# Substitutions in a minibinder against a bacterial hydrogenase maturation protease

The target was a bacterial hydrogenase maturation protease.

Target sequence: MNTLVLGMGNAILTDDGVGIEIAHRLKERKPELDVVETSEAGIALLDFIVGYDRLIIVDSVKTEEGEPGELYKLEMGAMKPTSHLTSLHGVDIATAFELGQKLGYKMPQQVSIYAVEVKDNTSFGEECTEEVGGKIPLITEQIIGEEKL

Starting binder sequence: MKIPKMTREEGREQFVKLVRLVLKKYGKTLDEENEKIAEEVYEEIYDKGEDAADLFISFFKQFGVSAEKVRKVLTSYLSYLKERVKRQ

This is the structural model for those sequences.
């Protein structure tokens, strides 16, 4: 099975970089994984995704009532505009996926989306807040276990 | 659900904060003269995007920030600018 891990976010916006940090740790733990870390948006995401059998996305989310560091697992169908729980970058992923399907590209048939609740995603910072960062090791192991990596 | 975008002028203030953050990790501070230069760097990046990359890199390298680090910050900042600052 050809698997891509896609870590999404922005590494200079504190907790907005949590998906990138987790993707980086997944690569350290499993060096054979194809891992892409990106702050790209829109159709550019399609170039990373085409040709893989399985896609594992790690992203961030901010909700009104979520606990910082909480891990959500979403289905691709939940990434549509009518979704109640949307990652900060989820609209761009869903858009890229729909376009790839319409153009007849080989798109992943298995997609797992992980979103981590953030505390601060607006301040400049190259490290997550303590609340989110402290949970990264546990979240990394949870994803490894859930995805049988 | 997108965060409301800030104005060009607010973006300039935030860029100066980013400069201070990066320099602090290198034991440097931003004096008044270099703060004005940073604001000029922001305006060039705002207007030209990636075409202003050499100016961005040169600005940080004068403080001893490695080219590798500067390019990573630039990539992240260009994405931030696109997502968080209004275009005119």
């Amino acid at each position: 099975m050809n698997t891509l891990v896609l870590g999404m976010g922005n590494a200079i916006l504190t907790d907005d970089g949590v998906g990138i940090e987790i993707a980086h740790r997944l690569k350290e733990r499993k060096p054979e994984l194809d891992v892409v870390e990106t702050s790209e948006a829109g159709i550019a995401l399609l170039d990373f995704i085409v040709g893989y059998d399985r896609l594992i996305i790690v992203d961030s989310v901010k909700t009104e009532e979520g606990e910082p560091g909480e891990l959500y697992k979403l289905e691709m169908g939940a990434m549509k505009p009518t979704s109640h729980l949307t990652s900060l970058h989820g609209v761009d992923i869903a858009t890229a996926f729909e376009l790839g399907q319409k153009l007849g590209y080989k798109m992943p048939q298995q997609v797992s989306i992980y979103a981590v609740e953030v505390k601060d995603n607006t301040s400049f910072g190259e490290e997550c807040t303590e609340e989110v960062g402290g949970k990264i090791p546990l979240i990394t192991e949870q994803i490894i276990g859930e995805e049988k990596l | 659900m997108k965060i409301p975008k800030m104005t060009r002028e607010e973006g300039r203030e935030q860029f100066v904060k980013l400069v201070r953050l990066v320099l602090k990790k290198y034991g440097k501070t931003l004096d008044e003269e270099n703060e004005k230069i940073a604001e000029e760097v922001y305006e060039e990046i705002y207007d030209k995007g990636e075409d202003a990359a050499d100016l961005f890199i040169s600005f940080f390298k004068q403080f001893g920030v490695s080219a590798e680090k500067v390019r990573k910050v630039l990539t992240s900042y260009l994405s931030y600018l696109k997502e968080r600052v209004k275009r005119q």

Nothing was measured in the laboratory; all structures and outcomes were computed predictions.

## Trial 1: K17→A, S79→E and R84→V

With K17→A, S79→E and R84→V, predicted affinity was about that of the starting binder. The variant docked differently, with A17 against target I43 and A44, and E79 in a salt bridge with target K102. V84 had no stable partner. These new contacts brought no net advantage, so the starting binder remained the template, the design on which further substitutions were made.

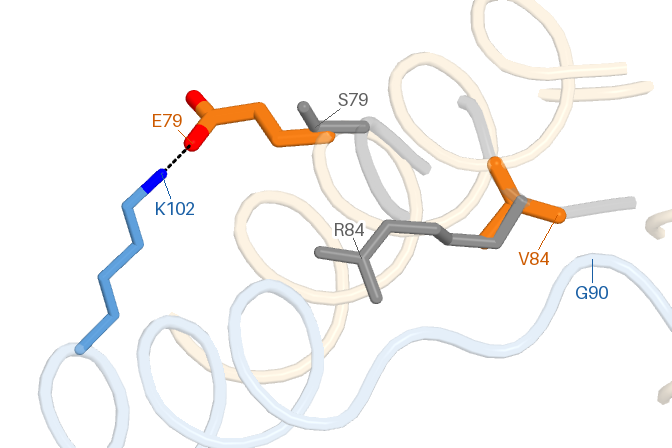
R84→V and S79→E with target G90 and K102, the old binder overlaid on the new pose (old side chains gray, new ones orange, target residues blue). Throughout, dashed lines are the polar contacts of just the one model drawn; the text goes by what most predictions agree on, which may be fewer bonds.

## Trial 2: K25→R, V73→I and S79→E

Given K25→R, V73→I and S79→E, the binder was predicted to bind far less strongly. In the template, K25 formed a salt bridge with target E126, V73 grazed the same residue, and S79 lightly touched target N10 and S39. The variant could not be placed reliably on the target, and no single substitution could be blamed. None was kept.

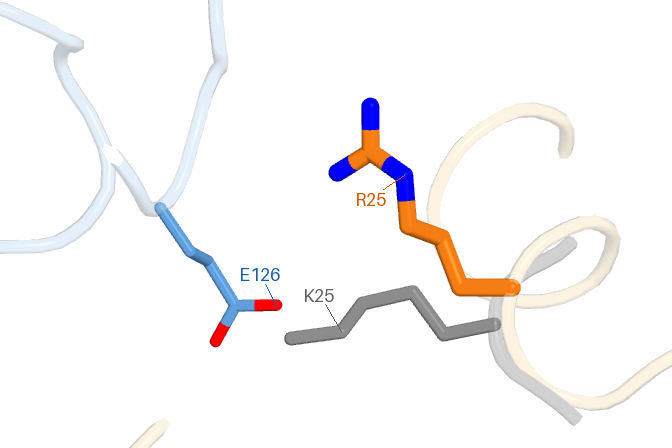
K25→R with target E126, the variant overlaid on the earlier pose.

## Trial 3: E83→Y

E83→Y was likely a large setback. Binder E83, on helix 4, had no stable target contact, yet tyrosine there left the binding mode uncertain. The contacts did not explain the loss, and the template was unchanged.

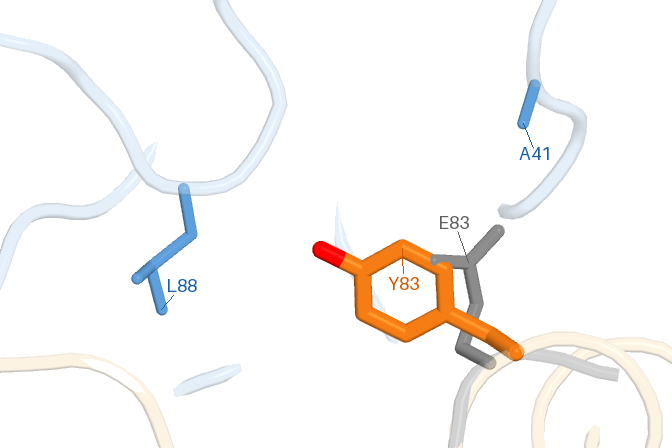
E83→Y with target A41 and L88, the variant overlaid on the earlier pose.

## Trial 4: R84→L

With R84→L, predicted affinity improved over the template. The helix 4 arginine had only brushed target L13, D16, N121 and T122, and leucine made no lasting contact itself. The gains lay elsewhere: binder P4 packed against target T122, binder L21 against target G125, and binder Y77 against target F124. Removing a long, charged side chain that lacked a firm partner may have let these surfaces settle together. This variant became the template.

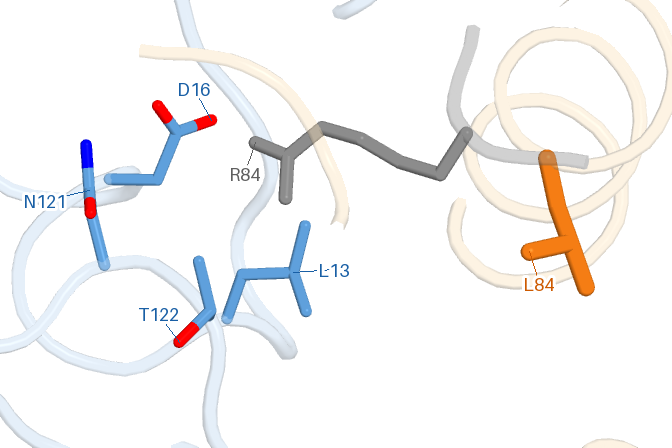
R84→L with target L13, D16, N121 and T122.

## Trial 5: S76→N

Carrying S76→N, the binder was expected to bind much more weakly. S76, on helix 4, had made a backbone hydrogen bond with target N10 and rested against target I12. Asparagine kept neither contact, and the binder adopted a different pose. The larger amide may not have fitted so close to the target loop. Serine was retained.

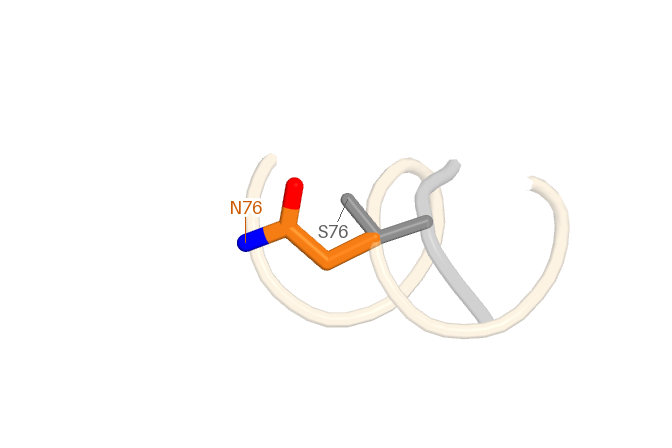
S76→N, the old binder overlaid on the new pose, with no target residue near enough to draw.

## Trial 6: E83→Y

E83→Y, now made on the L84 template, was again a large predicted setback. As before, a glutamate with no regular target partner was replaced, and no dependable binding mode emerged. Leucine at the neighbouring position was evidently not enough to accommodate the tyrosine, which was discarded.

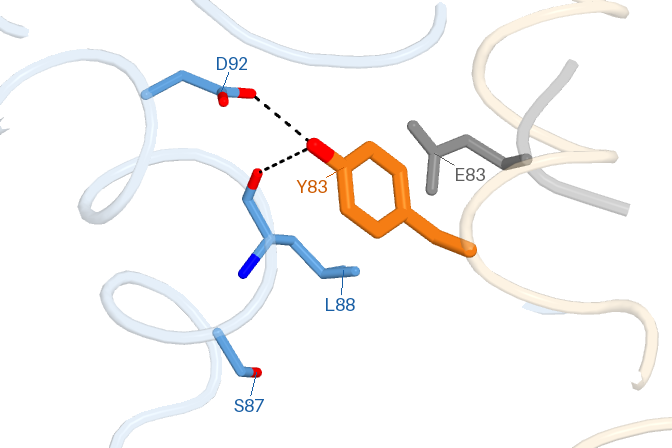
E83→Y with target S87, L88 and D92.

## Trial 7: L84→Y

With L84→Y, computed affinity diminished relative to the template. Unlike leucine, the tyrosine reached target L13, and binder Q14 gained packing against target F124. However, binder P4 lost target T122 and binder Y77 lost target F124, two contacts that had arrived with L84. The exchange apparently cost more than it returned, and L84 stayed.

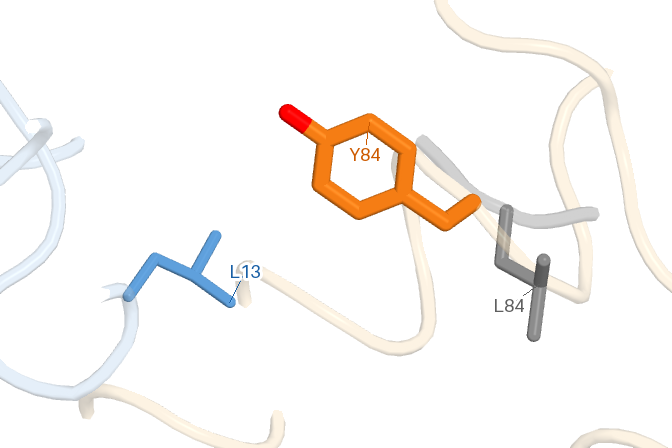
L84→Y with target L13.

## Trial 8: L21→Y, E83→Y and L84→Y

Given L21→Y, E83→Y and L84→Y together, the binder was predicted to bind more strongly. On helix 1, Y21 preserved the leucine's packing against target F124 and G125 and extended it to E126, hydrogen bonding to both that residue's side chain and its backbone. Tyrosine suited this loop chemically, offering a ring to the phenylalanine and a hydroxyl to the glutamate. On helix 4, two previously unengaged positions found partners: Y83 lay against target A41 and hydrogen bonded to its backbone, while Y84 met target L13.

The pose shifted. Binder Q14 and K17 came against target F124, and binder K82 formed a salt bridge with target E40. Binder P4 left target T122, and binder Y77 left target I12 and F124. Since E83→Y and L84→Y had each been unfavourable alone, either Y21 outweighed them or the substitutions cooperated in the shifted pose; L21→Y was not tested separately. All three entered the template.

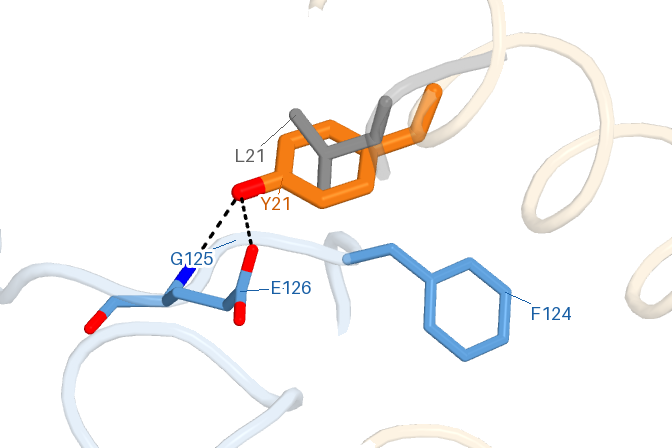
L21→Y with target F124, G125 and E126.

## Trial 9: Y83→H

Y83→H was likely a setback. Histidine packed against target L88, giving up the tyrosine's packing and backbone hydrogen bond at target A41. The shorter side chain probably could not span the distance covered by the phenol. Y83 was kept.

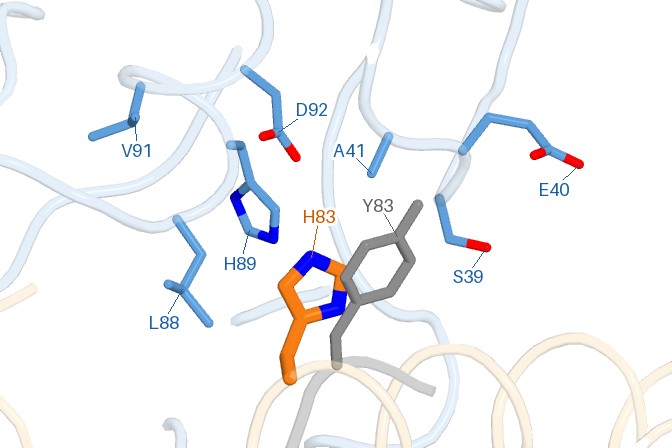
Y83→H with target S39, E40, A41, L88, H89, V91 and D92.

## Trial 10: L18→Y

With L18→Y, predicted affinity fell far below that of the template. L18, on helix 1, had packed against target I12 and F124, whereas the variant had no well-defined placement. A larger, rigid side chain with a polar tip may have crowded this hydrophobic contact. Leucine was retained.

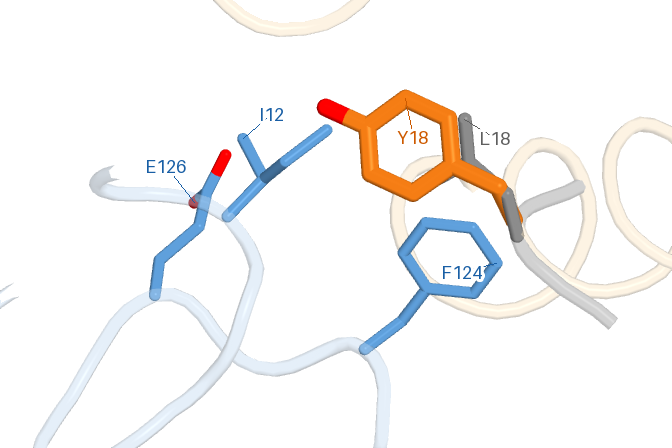
L18→Y with target I12, F124 and E126.

## Trial 11: V73→N and Y80→H

After V73→N and Y80→H, the binder was expected to bind far less strongly. On helix 4, V73 had skimmed target I12, and Y80 had packed against target L13 and F124. No reliable complex was obtained for the variant. Both substitutions put more polar side chains opposite hydrophobic residues, a plausible cause, although their effects were not separated. Neither was adopted.

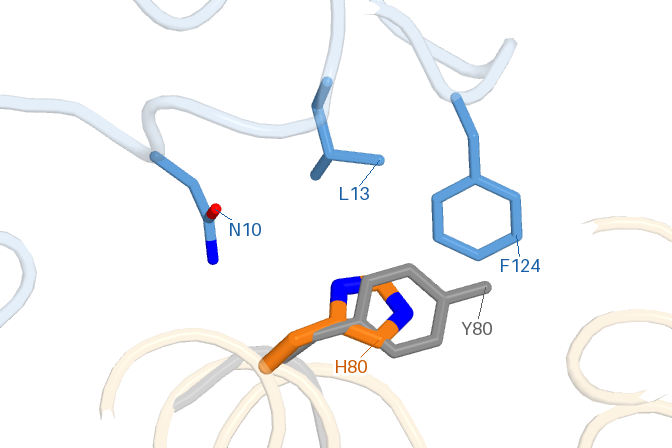
Y80→H with target N10, L13 and F124, the variant overlaid on the earlier pose.

## Trial 12: Q14→A and L55→E

The pair Q14→A and L55→E was likely an improvement. On helix 1, A14 maintained the contact with target F124, using a methyl group in place of a flexible polar side chain. Position 55, on helix 3, had no persistent target contact before or after. Elsewhere, binder Y83 added packing and a hydrogen bond with target E40. A subtle adjustment of fit was possible, but neither substitution could be credited alone. Both were carried into the template.

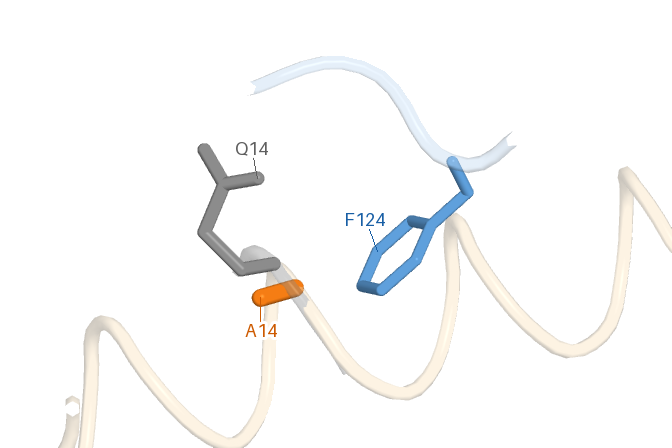
Q14→A with target F124.

## Trial 13: M1→G

With M1→G, modelled affinity declined. M1, in the binder's N-terminal loop, had made a backbone hydrogen bond with target T86, whereas glycine only brushed target P81. Glycine can form the same backbone bonds, so its flexibility or missing side chain may have let the terminus drift. The template kept M1.

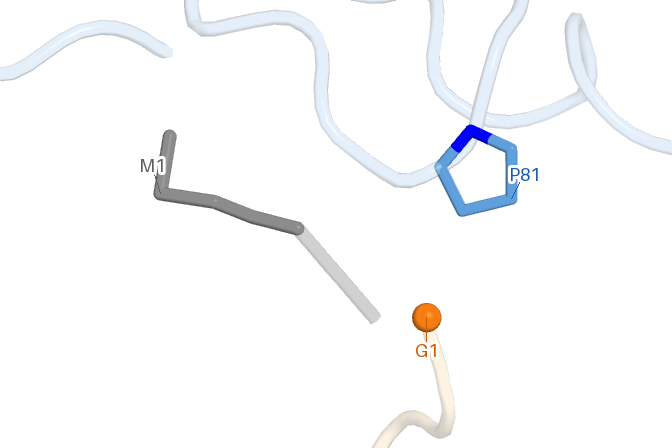
M1→G with target P81, the old binder overlaid on the new pose.

## Trial 14: K17→N

Bearing K17→N, the binder was predicted to bind much less strongly. Both side chains packed against target F124, so the contacts did not account for the loss. Asparagine is shorter, uncharged and less favourable in a helix than lysine, any of which might have mattered on helix 1. Lysine stayed.

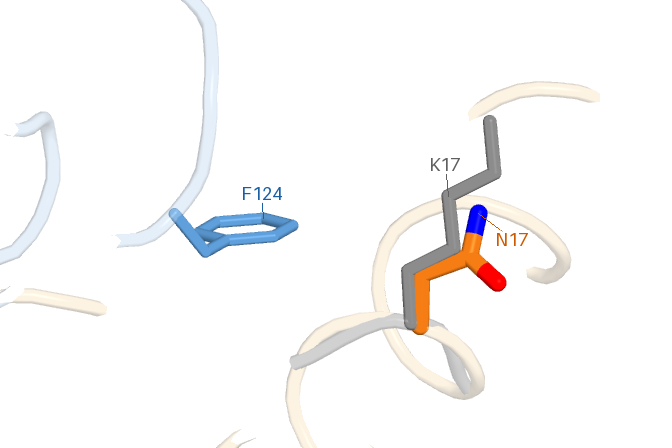
K17→N with target F124.

## Trial 15: K82→L

K82→L was likely a major setback. The helix 4 lysine had formed a salt bridge with target E40, which leucine could not replace, and the variant's position on the target became uncertain. The charge pair appeared to help secure the template's pose, and K82 was retained.

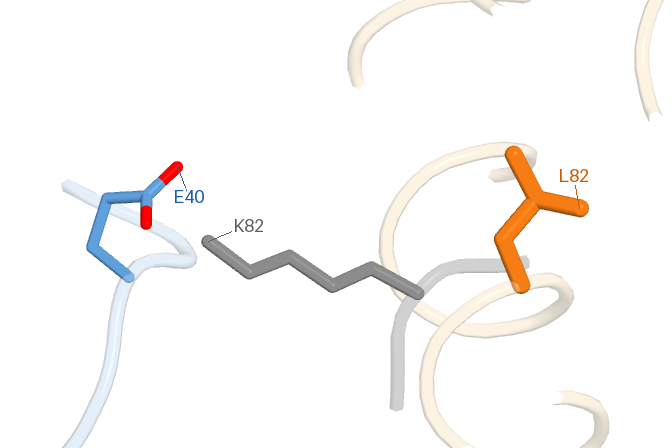
K82→L with target E40, the variant overlaid on the earlier pose.

## Trial 16: Y21→D

With Y21→D, predicted affinity dropped steeply. Y21 had covered target F124, G125 and E126 and hydrogen bonded to the last of these; the variant gave no trustworthy binding mode. Aspartate removed both the ring and the hydroxyl donor, and its negative charge may have repelled target E126. The substitution was discarded.

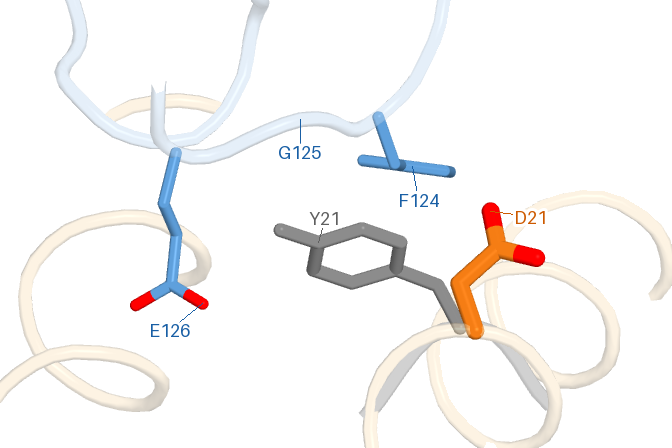
Y21→D with target F124, G125 and E126, the variant overlaid on the earlier pose.

## Trial 17: Y83→E

After Y83→E, which restored the starting residue, the binder was expected to bind far more weakly. Glutamate kept none of the tyrosine's packing or hydrogen bonds with target E40 and A41. Binder S79 also lost its hydrogen bond to the backbone of target S39, and binder K82 its salt bridge with target E40. Although glutamate had been preferred in earlier templates, this pose seemed to rely on tyrosine to support the neighbouring contacts. Y83 was kept.

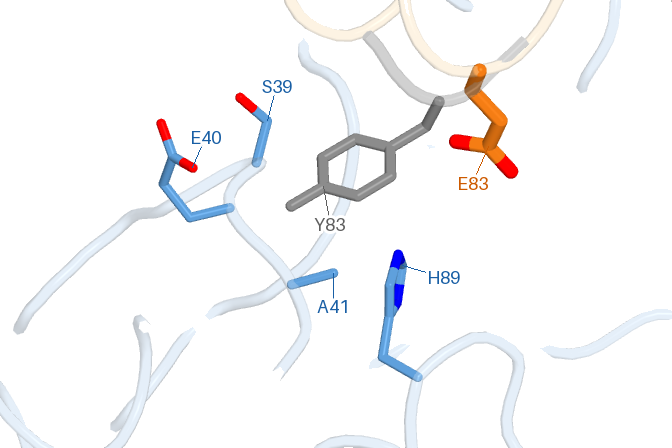
Y83→E with target S39, E40, A41 and H89.

## Final design: Q14→A, L21→Y, L55→E, E83→Y and R84→Y

The best design was the template from trial 12. It was predicted to bind far more strongly than the starting binder, and its interface was modelled with confidence.

Final binder sequence: MKIPKMTREEGREAFVKLVRYVLKKYGKTLDEENEKIAEEVYEEIYDKGEDAADEFISFFKQFGVSAEKVRKVLTSYLSYLKYYVKRQ

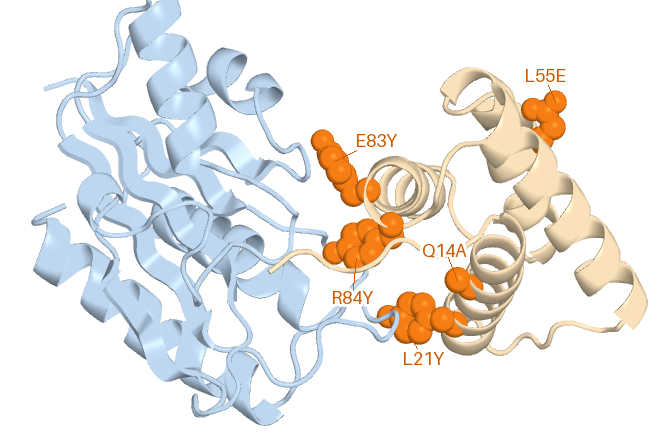
The final complex, with the target pale blue, the binder pale orange and side chains that differ from the start as orange spheres.

## What the predictions favoured

The predictions favoured a binder whose helices 1 and 4 covered the hydrophobic target residues I12, L13 and F124. Leucine at binder position 18 and tyrosine at 80 provided this packing, joined by A14, K17 and Y84, while a small serine at 76 sat against target N10 and I12.

Around that patch, they favoured hydrogen-bond donors and positive charges facing two target glutamates. Binder Y21 and K69 engaged target E126, and binder S79, K82 and Y83 held the target loop from S39 through E40 to A41. Binder M1 added a backbone hydrogen bond with target T86. Tyrosines at 83 and 84 were favoured only when introduced together with Y21, so their value appeared to depend on context.

The single substitutions to avoid were those that added bulk at binder position 18 or 76, put aspartate at 21, asparagine at 17 or glycine at 1, removed the charge at 82, or replaced Y83 with histidine or glutamate once it had engaged its target loop.